# Substitutions in a nanobody against an N-6 adenine-specific DNA methylase

The target is an N-6 adenine-specific DNA methylase from Bacilli.

Target sequence: MDQELKDSIMGALELVIDPELGVDIVNLGLVYDVEMDEEGKATVTMTLTSMGCPLAGTIVDQVKRALADIPEVKETDVNIVFNPPWSKDMMSRYAKIALGIR

Starting nanobody, numbered sequentially along the chain: QVQLQESGGGLVQAGGSLRLSCAASGRTVRFLPMGWYRQAPGKEREFVATISFAGITNYADSVKGRFTISRDNAKNTVYLQMNSLKPEDTAVYYCAALRWRRDISEYWGEEDVLYWGQGTQVTVSS

Predicted starting complex, target first:
């Protein structure tokens, strides 16, 4: 995948807000990987802040909507994983400040 | 082919205000972080401000509280509102499109710039 395209995908994913924390999934450290095949199918591998998150479907829908605006992306698949498990140490400095974490 | 076109530069008295605009065109540049840099006569080009696609901002210390970067993603346009202008703000101001980085507080040099505009002159008289 072209690095400029990968950069654009990551930029678009910043619009996807975790509705409980009010911070985007990228700055929370929830996005582990993005790949795209030759047919334009993007696969976003990501986690959630907890295994039982009731908003997983909402976040998945927002990811698909965010990437639909990118012309090269014909289809989006979201792969939710829990290994490695998320921890607050995965957050960016921006996210930690936004959430009042040291 | 990516094009960044600045406008809004000019001559203004110290204490005044200007608003710079940067219209961006190109397939994927719409989603990239955008920034403003400036180059005063005889000096190296320096970072002024960045804004992510989602609107997360970072500023150089010399402009914090006086300058505001913003973007209109529907128009693919980035703005720099410059208030309380000082003679030391006199420079050519360049719009830039940057490679994506997660933590925007780390945008502070030219190494992340992918595309430059042609620049617009801002002159602040005493």
């Amino acid at each position: 995948m072209d690095q400029e395209l990968k950069d654009s995908i990551m930029g678009a994913l910043e619009l996807v807000i975790d509705p409980e924390l009010g911070v985007d999934i990228v700055n929370l450290g929830l996005v582990y990987d993005v790949e795209m095949d030759e047919e334009g199918k993007a696969t976003v591998t990501m986690t959630l802040t907890s295994m039982g998150c009731p908003l997983a479907g909402t976040i998945v829908d927002q990811v698909k909507r965010a990437l639909a605006d990118i012309p090269e992306v014909k289809e989006t698949d979201v792969n939710i994983v829990f290994n490695p498990p998320w921890s607050k140490d995965m957050m960016s400095r921006y996210a930690k400040i936004a959430l009042g974490i040291r | 082919q990516v094009q960044l076109q600045e406008s809004g530069g000019g001559l203004v008295q110290a204490g005044g205000s200007l608003r710079l605009s940067c219209a961006a065109s190109g397939r994927t540049v719409r989603f990239l972080p955008m920034g403003w840099y400036r180059q005063a006569p005889g000096k190296e080009r320096e970072f002024v401000a960045t804004i992510s696609f989602a609107g997360i901002t970072n500023y150089a210390d010399s402009v914090k509280g006086r300058f505001t970067i913003s973007r209109d993603n529907a128009k693919n346009t980035v703005y720099l509102q410059m208030n309380s202008l000082k003679p030391e703000d006199t420079a050519v101001y360049y719009c830039a499109a940057l490679r994506w980085r997660r933590d925007i507080s780390e945008y502070w040099g030219e190494e992340d710039v992918l595309y430059w505009g042609q620049g617009t002159q801002v002159t602040v008289s005493s």

All structures and binding effects described here are computed, not measured.

## 1. Mutant L32P+L114D

Q: Binder Leu32 in CDR1 rests against target Asp7, while Leu114 in CDR3 has no lasting target contact. What does L32P+L114D do?

A: Computed binding holds about level, and the starting design remains the incumbent. Neither new residue steadily touches the target. Binder Arg30 picks up target Ser8 and Pro71 while binder Phe31 loses Ala12 and Asp69, so gains may offset losses.

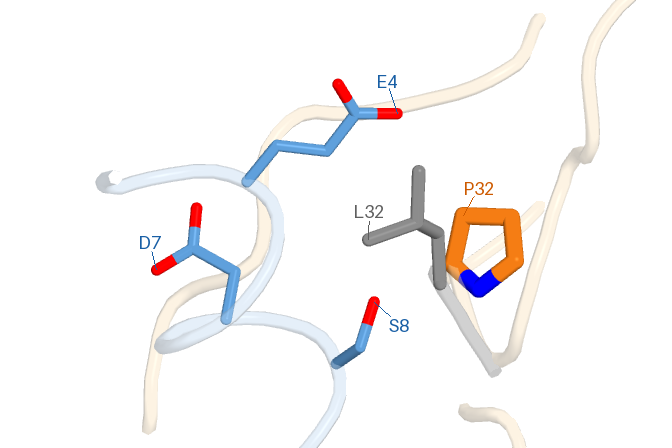
L32P near target Glu4, Asp7 and Ser8, with the old side chain gray, the new one orange and target residues blue. The close-ups each come from a single predicted structure, whose polar contacts are dashed; the text follows the consensus of the predictions, so the two can differ.

## 2. Mutant A54G

Q: Binder Ala54 in CDR2 lies against target Glu14. What follows when A54G removes its methyl group?

A: The modelled interface improves, and A54G is carried forward. The Gly54 backbone hydrogen-bonds to Glu14, probably because the loop can now approach the carboxylate more easily.

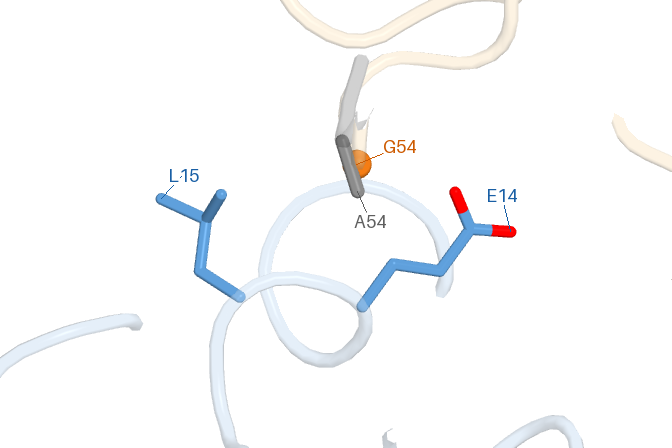
A54G beside target Glu14 and Leu15.

## 3. Mutant F31W

Q: Binder Phe31 in CDR1 covers target Ser8, Ala12, Asp69 and Ile70. How does F31W fare?

A: It comes out ahead in the prediction and becomes the incumbent. Trp31 keeps those partners and adds target Pro71. The larger ring seems to fill the space between helix and loop more completely.

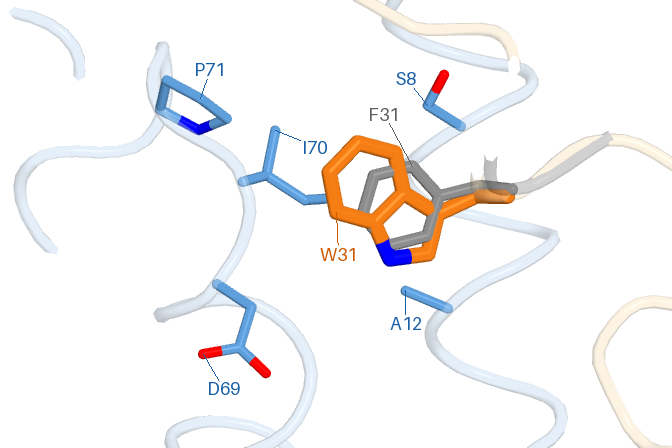
F31W among target Ser8, Ala12, Asp69, Ile70 and Pro71.

## 4. Mutant F53P+R102G

Q: Binder Phe53 in CDR2 sits on target Gly11, Ala12 and Leu15. Arg102 in CDR3 hydrogen-bonds to the target backbone at Val26 and Met90 and touches Val26, Asn27 and Ser92. What comes of F53P+R102G?

A: Computed binding goes down, and the incumbent stays. Pro53 reaches only Gly11, and Gly102 gives up the arginine's contacts, merely grazing target Glu14. Either loss, or both, could be responsible.

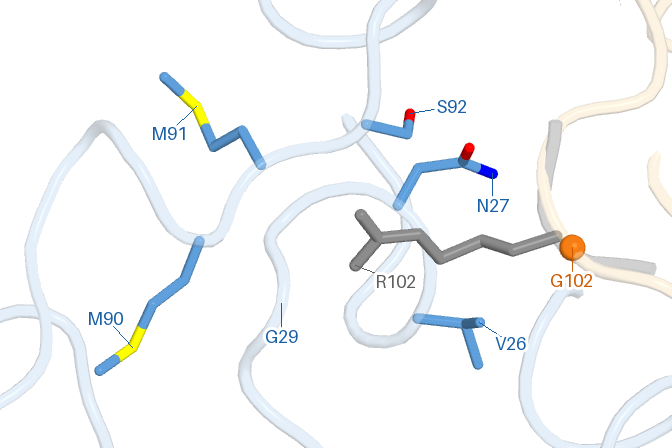
R102G with target Val26, Asn27, Met90 and Ser92.

## 5. Mutant W31M

Q: Binder Trp31 spans target Ser8, Ala12, Asp69, Ile70 and Pro71. What is the effect of W31M?

A: The modelled interface deteriorates sharply, so Trp31 stays. Met31 loses only Pro71, leaving the same partners that phenylalanine had. The size of the drop suggests that a thin, flexible chain covers this patch less well than a broad ring.

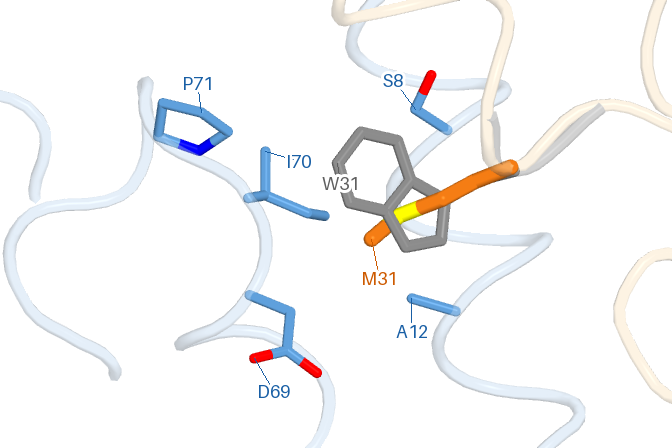
W31M among target Ser8, Ala12, Asp69, Ile70 and Pro71.

## 6. Mutant F53Y

Q: F53Y adds a hydroxyl to the binder ring lying on target Gly11, Ala12 and Leu15. What happens?

A: The prediction is essentially a tie, and Phe53 is retained. Tyr53 meets the same residues, so the ring apparently does the work.

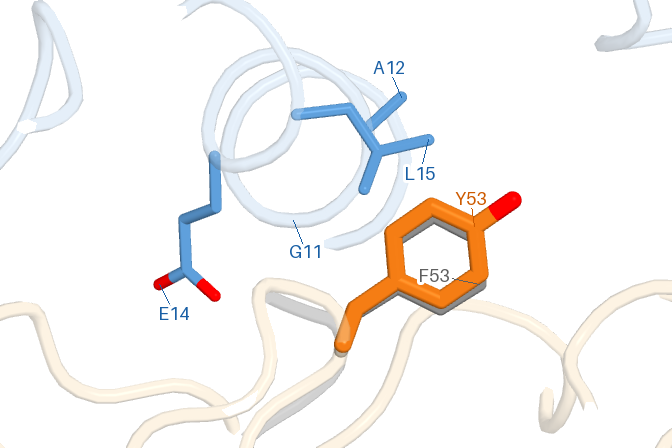
F53Y against target Gly11, Ala12 and Leu15.

## 7. Mutant F53M

Q: F53M exchanges that ring over target Gly11, Ala12 and Leu15 for a flexible nonpolar chain. How does it compare?

A: Computed binding hardly moves, leaving the incumbent in place. Met53 keeps Gly11 and Leu15 but not Ala12, and binder Ser52 and Gly54 lose their hydrogen bonds to target Glu14. Nonpolar reach to Leu15 may matter more here than aromaticity.

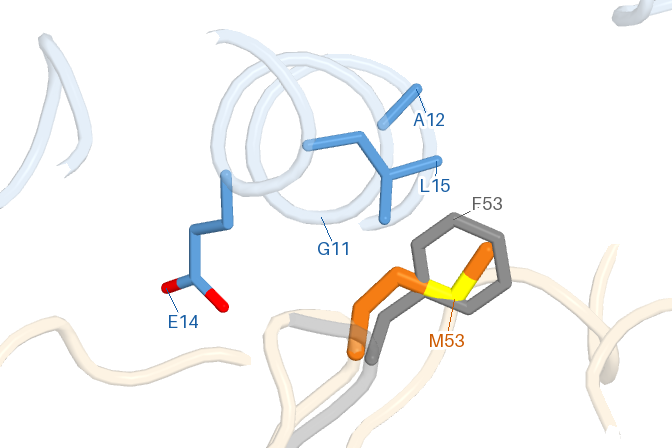
F53M with target Gly11, Ala12, Glu14 and Leu15.

## 8. Mutant D103K

Q: Binder Asp103 in CDR3 hydrogen-bonds to the backbone of target Arg93. What does the charge reversal D103K bring?

A: This mutant falls far behind in the prediction and is dropped. Lys103 finds no stable partner, and neighbouring Arg102 loses its packing against target Val26 and Asn27 and its bond to Met90. Lysine's side chain cannot accept a hydrogen bond from a backbone amide, which probably loosens this stretch of CDR3.

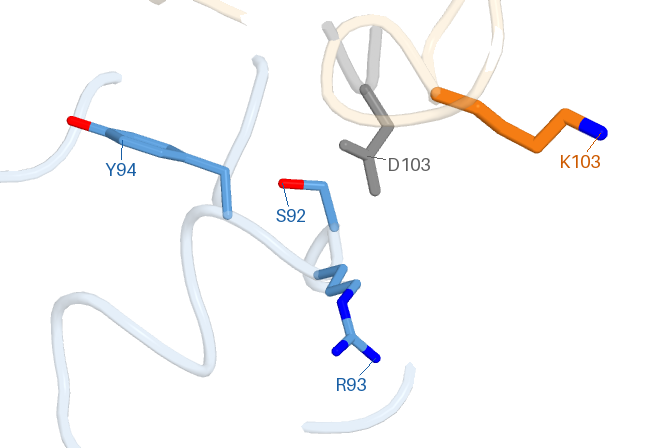
D103K near target Ser92, Arg93 and Tyr94.

## 9. Mutant R27W

Q: Binder Arg27 in CDR1 just brushes target Glu72. Where does R27W leave the design?

A: It finishes about even in the prediction, and Arg27 stays. Trp27 settles against target Pro71 and Glu72, and binder Trp31 gains target Gly11. The contacts do not explain why the extra packing brings no benefit.

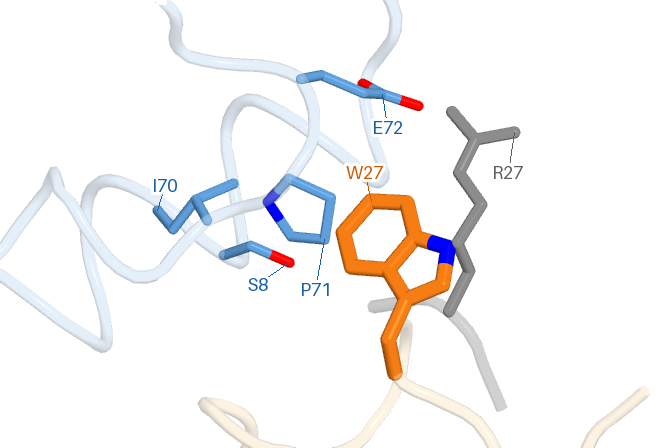
R27W beside target Pro71 and Glu72.

## 10. Mutant F53R

Q: F53R puts a charged side chain where binder Phe53 meets target Gly11, Ala12 and Leu15. What is the result?

A: The modelled interface deteriorates, and the substitution is discarded. Arg53 keeps Gly11 and Leu15, while binder Gly54 loses its bond to target Glu14. Methionine showed similar contacts without penalty, so the likely cost is charge on a nonpolar patch.

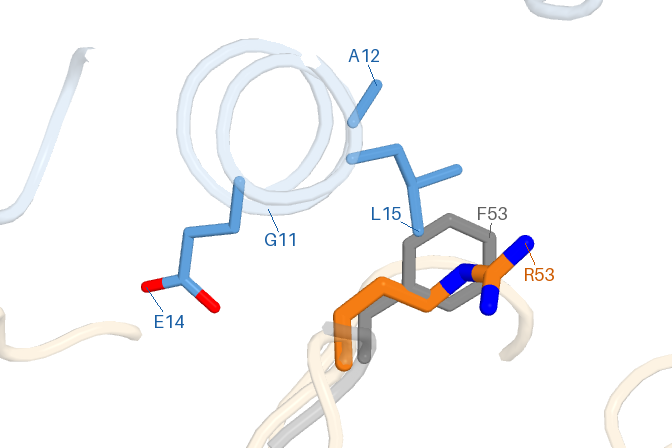
F53R over target Gly11, Ala12, Glu14 and Leu15.

## 11. Mutant F53I

Q: F53I replaces the binder's ring on target Gly11, Ala12 and Leu15 with a branched nonpolar side chain. How does it do?

A: Computed binding goes down steeply, so Phe53 remains. Ile53 touches only Gly11, and hydrogen bonds from binder Thr28 to target Glu4 and from binder Ser52 to target Glu14 disappear. Despite a new salt bridge from binder Arg27 to Glu4, the short, branched side chain appears to fit poorly, missing Leu15.

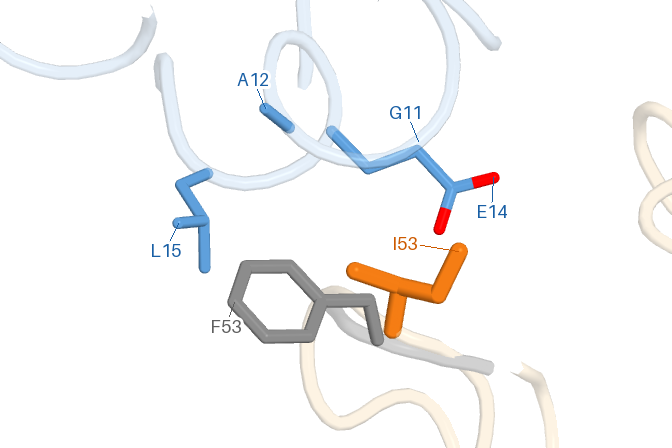
F53I near target Gly11, Ala12 and Leu15.

## 12. Mutant S105E

Q: Binder Ser105 in CDR3 makes glancing contact with target Arg93. What does S105E change?

A: The modelled interface is about as good as before, and the incumbent stands. Glu105 also only skims Arg93, forming no salt bridge, and binder Asp103 loses its bond to that residue's backbone. Position 105 is probably too peripheral to contribute much.

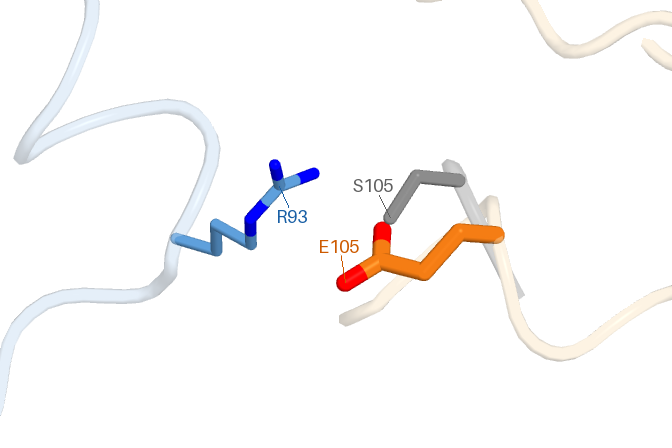
S105E next to target Arg93.

## 13. Mutant G54R

Q: Binder Gly54 bonds through its backbone to target Glu14. What happens with G54R?

A: The mutant comes out behind in the prediction, and Gly54 is kept. Arg54 touches target Glu14 and Ile17, forms a salt bridge with Asp24 and hydrogen-bonds to Tyr94, but the backbone bond is gone. The new contacts may not repay the cost of confining a long, charged chain where glycine allowed a close approach.

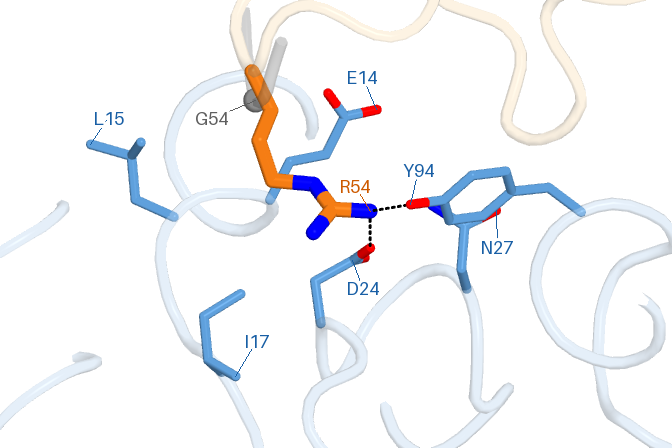
G54R among target Glu14, Ile17, Asp24 and Tyr94.

## 14. Mutant W100R

Q: Binder Trp100 in CDR3 lies across target Asp7, Met10 and Val26, hydrogen-bonding to Glu14 and, through its own backbone, to Asp7. How does W100R compare?

A: There is a large fall in computed binding, so Trp100 stays. Arg100 keeps Asp7 and Met10 and forms a salt bridge with Glu14, but misses Val26. Binder Arg102 also stops packing against target Val26 and Asn27. The indole likely supplies nonpolar surface and loop support that a charge pair cannot replace.

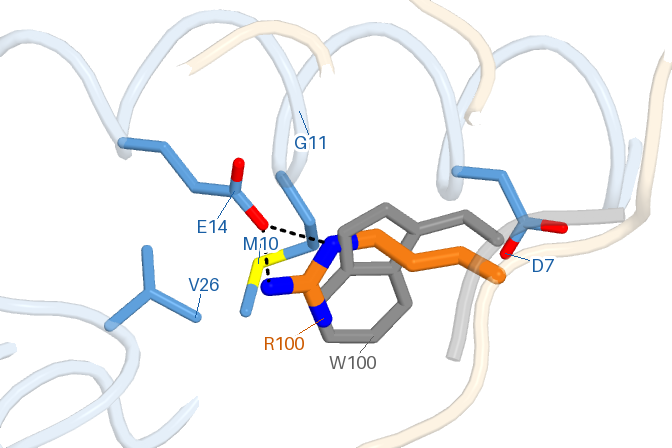
W100R with target Asp7, Met10, Glu14 and Val26.

## 15. Mutant W31F+G54S

Q: Binder Trp31 covers target Ser8, Ala12 and Asp69 through Pro71, and binder Gly54 makes a backbone bond to target Glu14. What does W31F+G54S do?

A: It trails the incumbent in the prediction and is set aside. Phe31 loses Pro71, and Ser54 bonds to Glu14 through its side chain instead. Undoing F31W plausibly explains some of the decline, but serine's share cannot be separated.

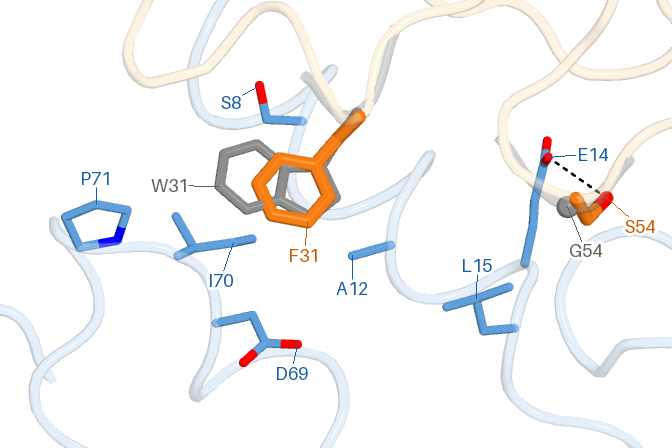
W31F+G54S with target Ser8, Ala12, Glu14 and Pro71.

## 16. Mutant R99N

Q: Binder Arg99 in CDR3 lightly touches target Asp7. What follows from R99N?

A: The mutant lands far behind in the prediction, and Arg99 is retained. The nanobody cannot be placed reliably on the target, so contacts offer no explanation. Arg99 might shape CDR3 or complement the acidic surface nearby.

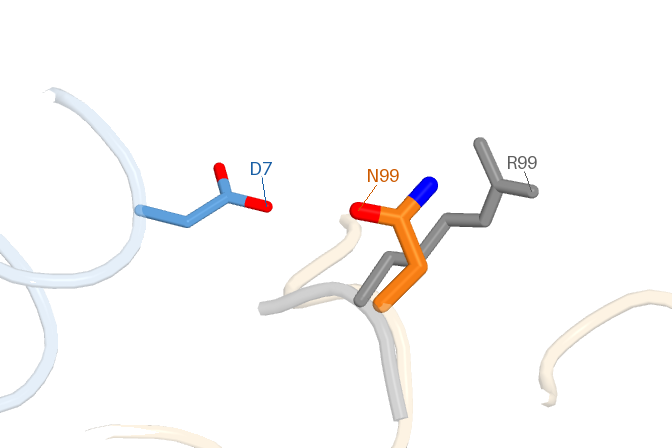
R99N laid onto the incumbent's pose, near target Asp7.

## 17. Mutant L32K+I104P

Q: In the incumbent, Leu32 rests against target Asp7, while Ile104 in CDR3 has no persistent target contact. How does L32K+I104P fare?

A: Computed binding goes up, and both substitutions are adopted. Lys32 forms a salt bridge with target Glu4, Pro104 lies against target Tyr94, and binder Asp103 gains packing with target Arg93, although binder Ser52 loses its bond to target Glu14. Charge pairing and a stiffer loop may both help, but neither substitution is tested alone.

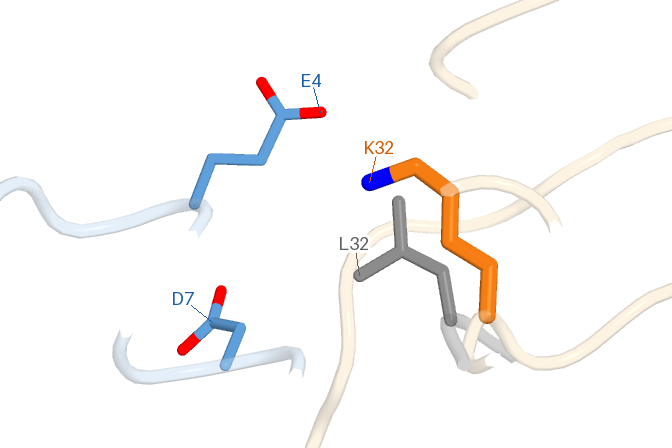
L32K beside target Glu4 and Asp7.

## What the predictions favor

The best design is A54G+F31W+L32K+I104P. It comes out far ahead of the start in the prediction, with a confidently modelled interface.

Final sequence: QVQLQESGGGLVQAGGSLRLSCAASGRTVRWKPMGWYRQAPGKEREFVATISFGGITNYADSVKGRFTISRDNAKNTVYLQMNSLKPEDTAVYYCAALRWRRDPSEYWGEEDVLYWGQGTQVTVSS

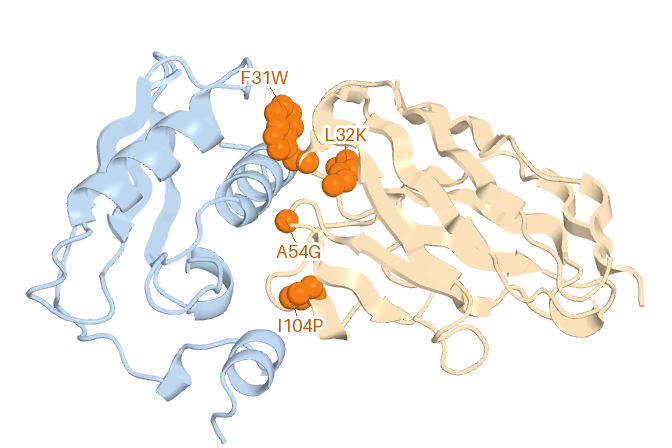
The final complex, with the target pale blue, the binder pale orange and side chains that differ from the start as orange spheres.

In CDR1, the predictions favor a broad tryptophan ring at position 31, reaching from target Ser8 and Ala12 to Pro71. Around it, binder Thr28 and Lys32 engage target Glu4, while binder Arg27 and Arg30 pair with target Glu72 and Asp69.

In CDR2, they favor phenylalanine, tyrosine or methionine at 53, uncharged and long enough to reach target Leu15, followed by glycine at 54 against target Glu14.

In CDR3, they favor keeping Arg99, the Trp100 ring over target Met10 and Val26, and Asp103 against the target backbone at Arg93. Binder Arg102 and Pro104 appear to support this contact surface.

The modelled results argue against methionine at 31, isoleucine at 53, asparagine at 99, lysine at 103, and arginine at 53, 54 or 100, even where it makes a new salt bridge.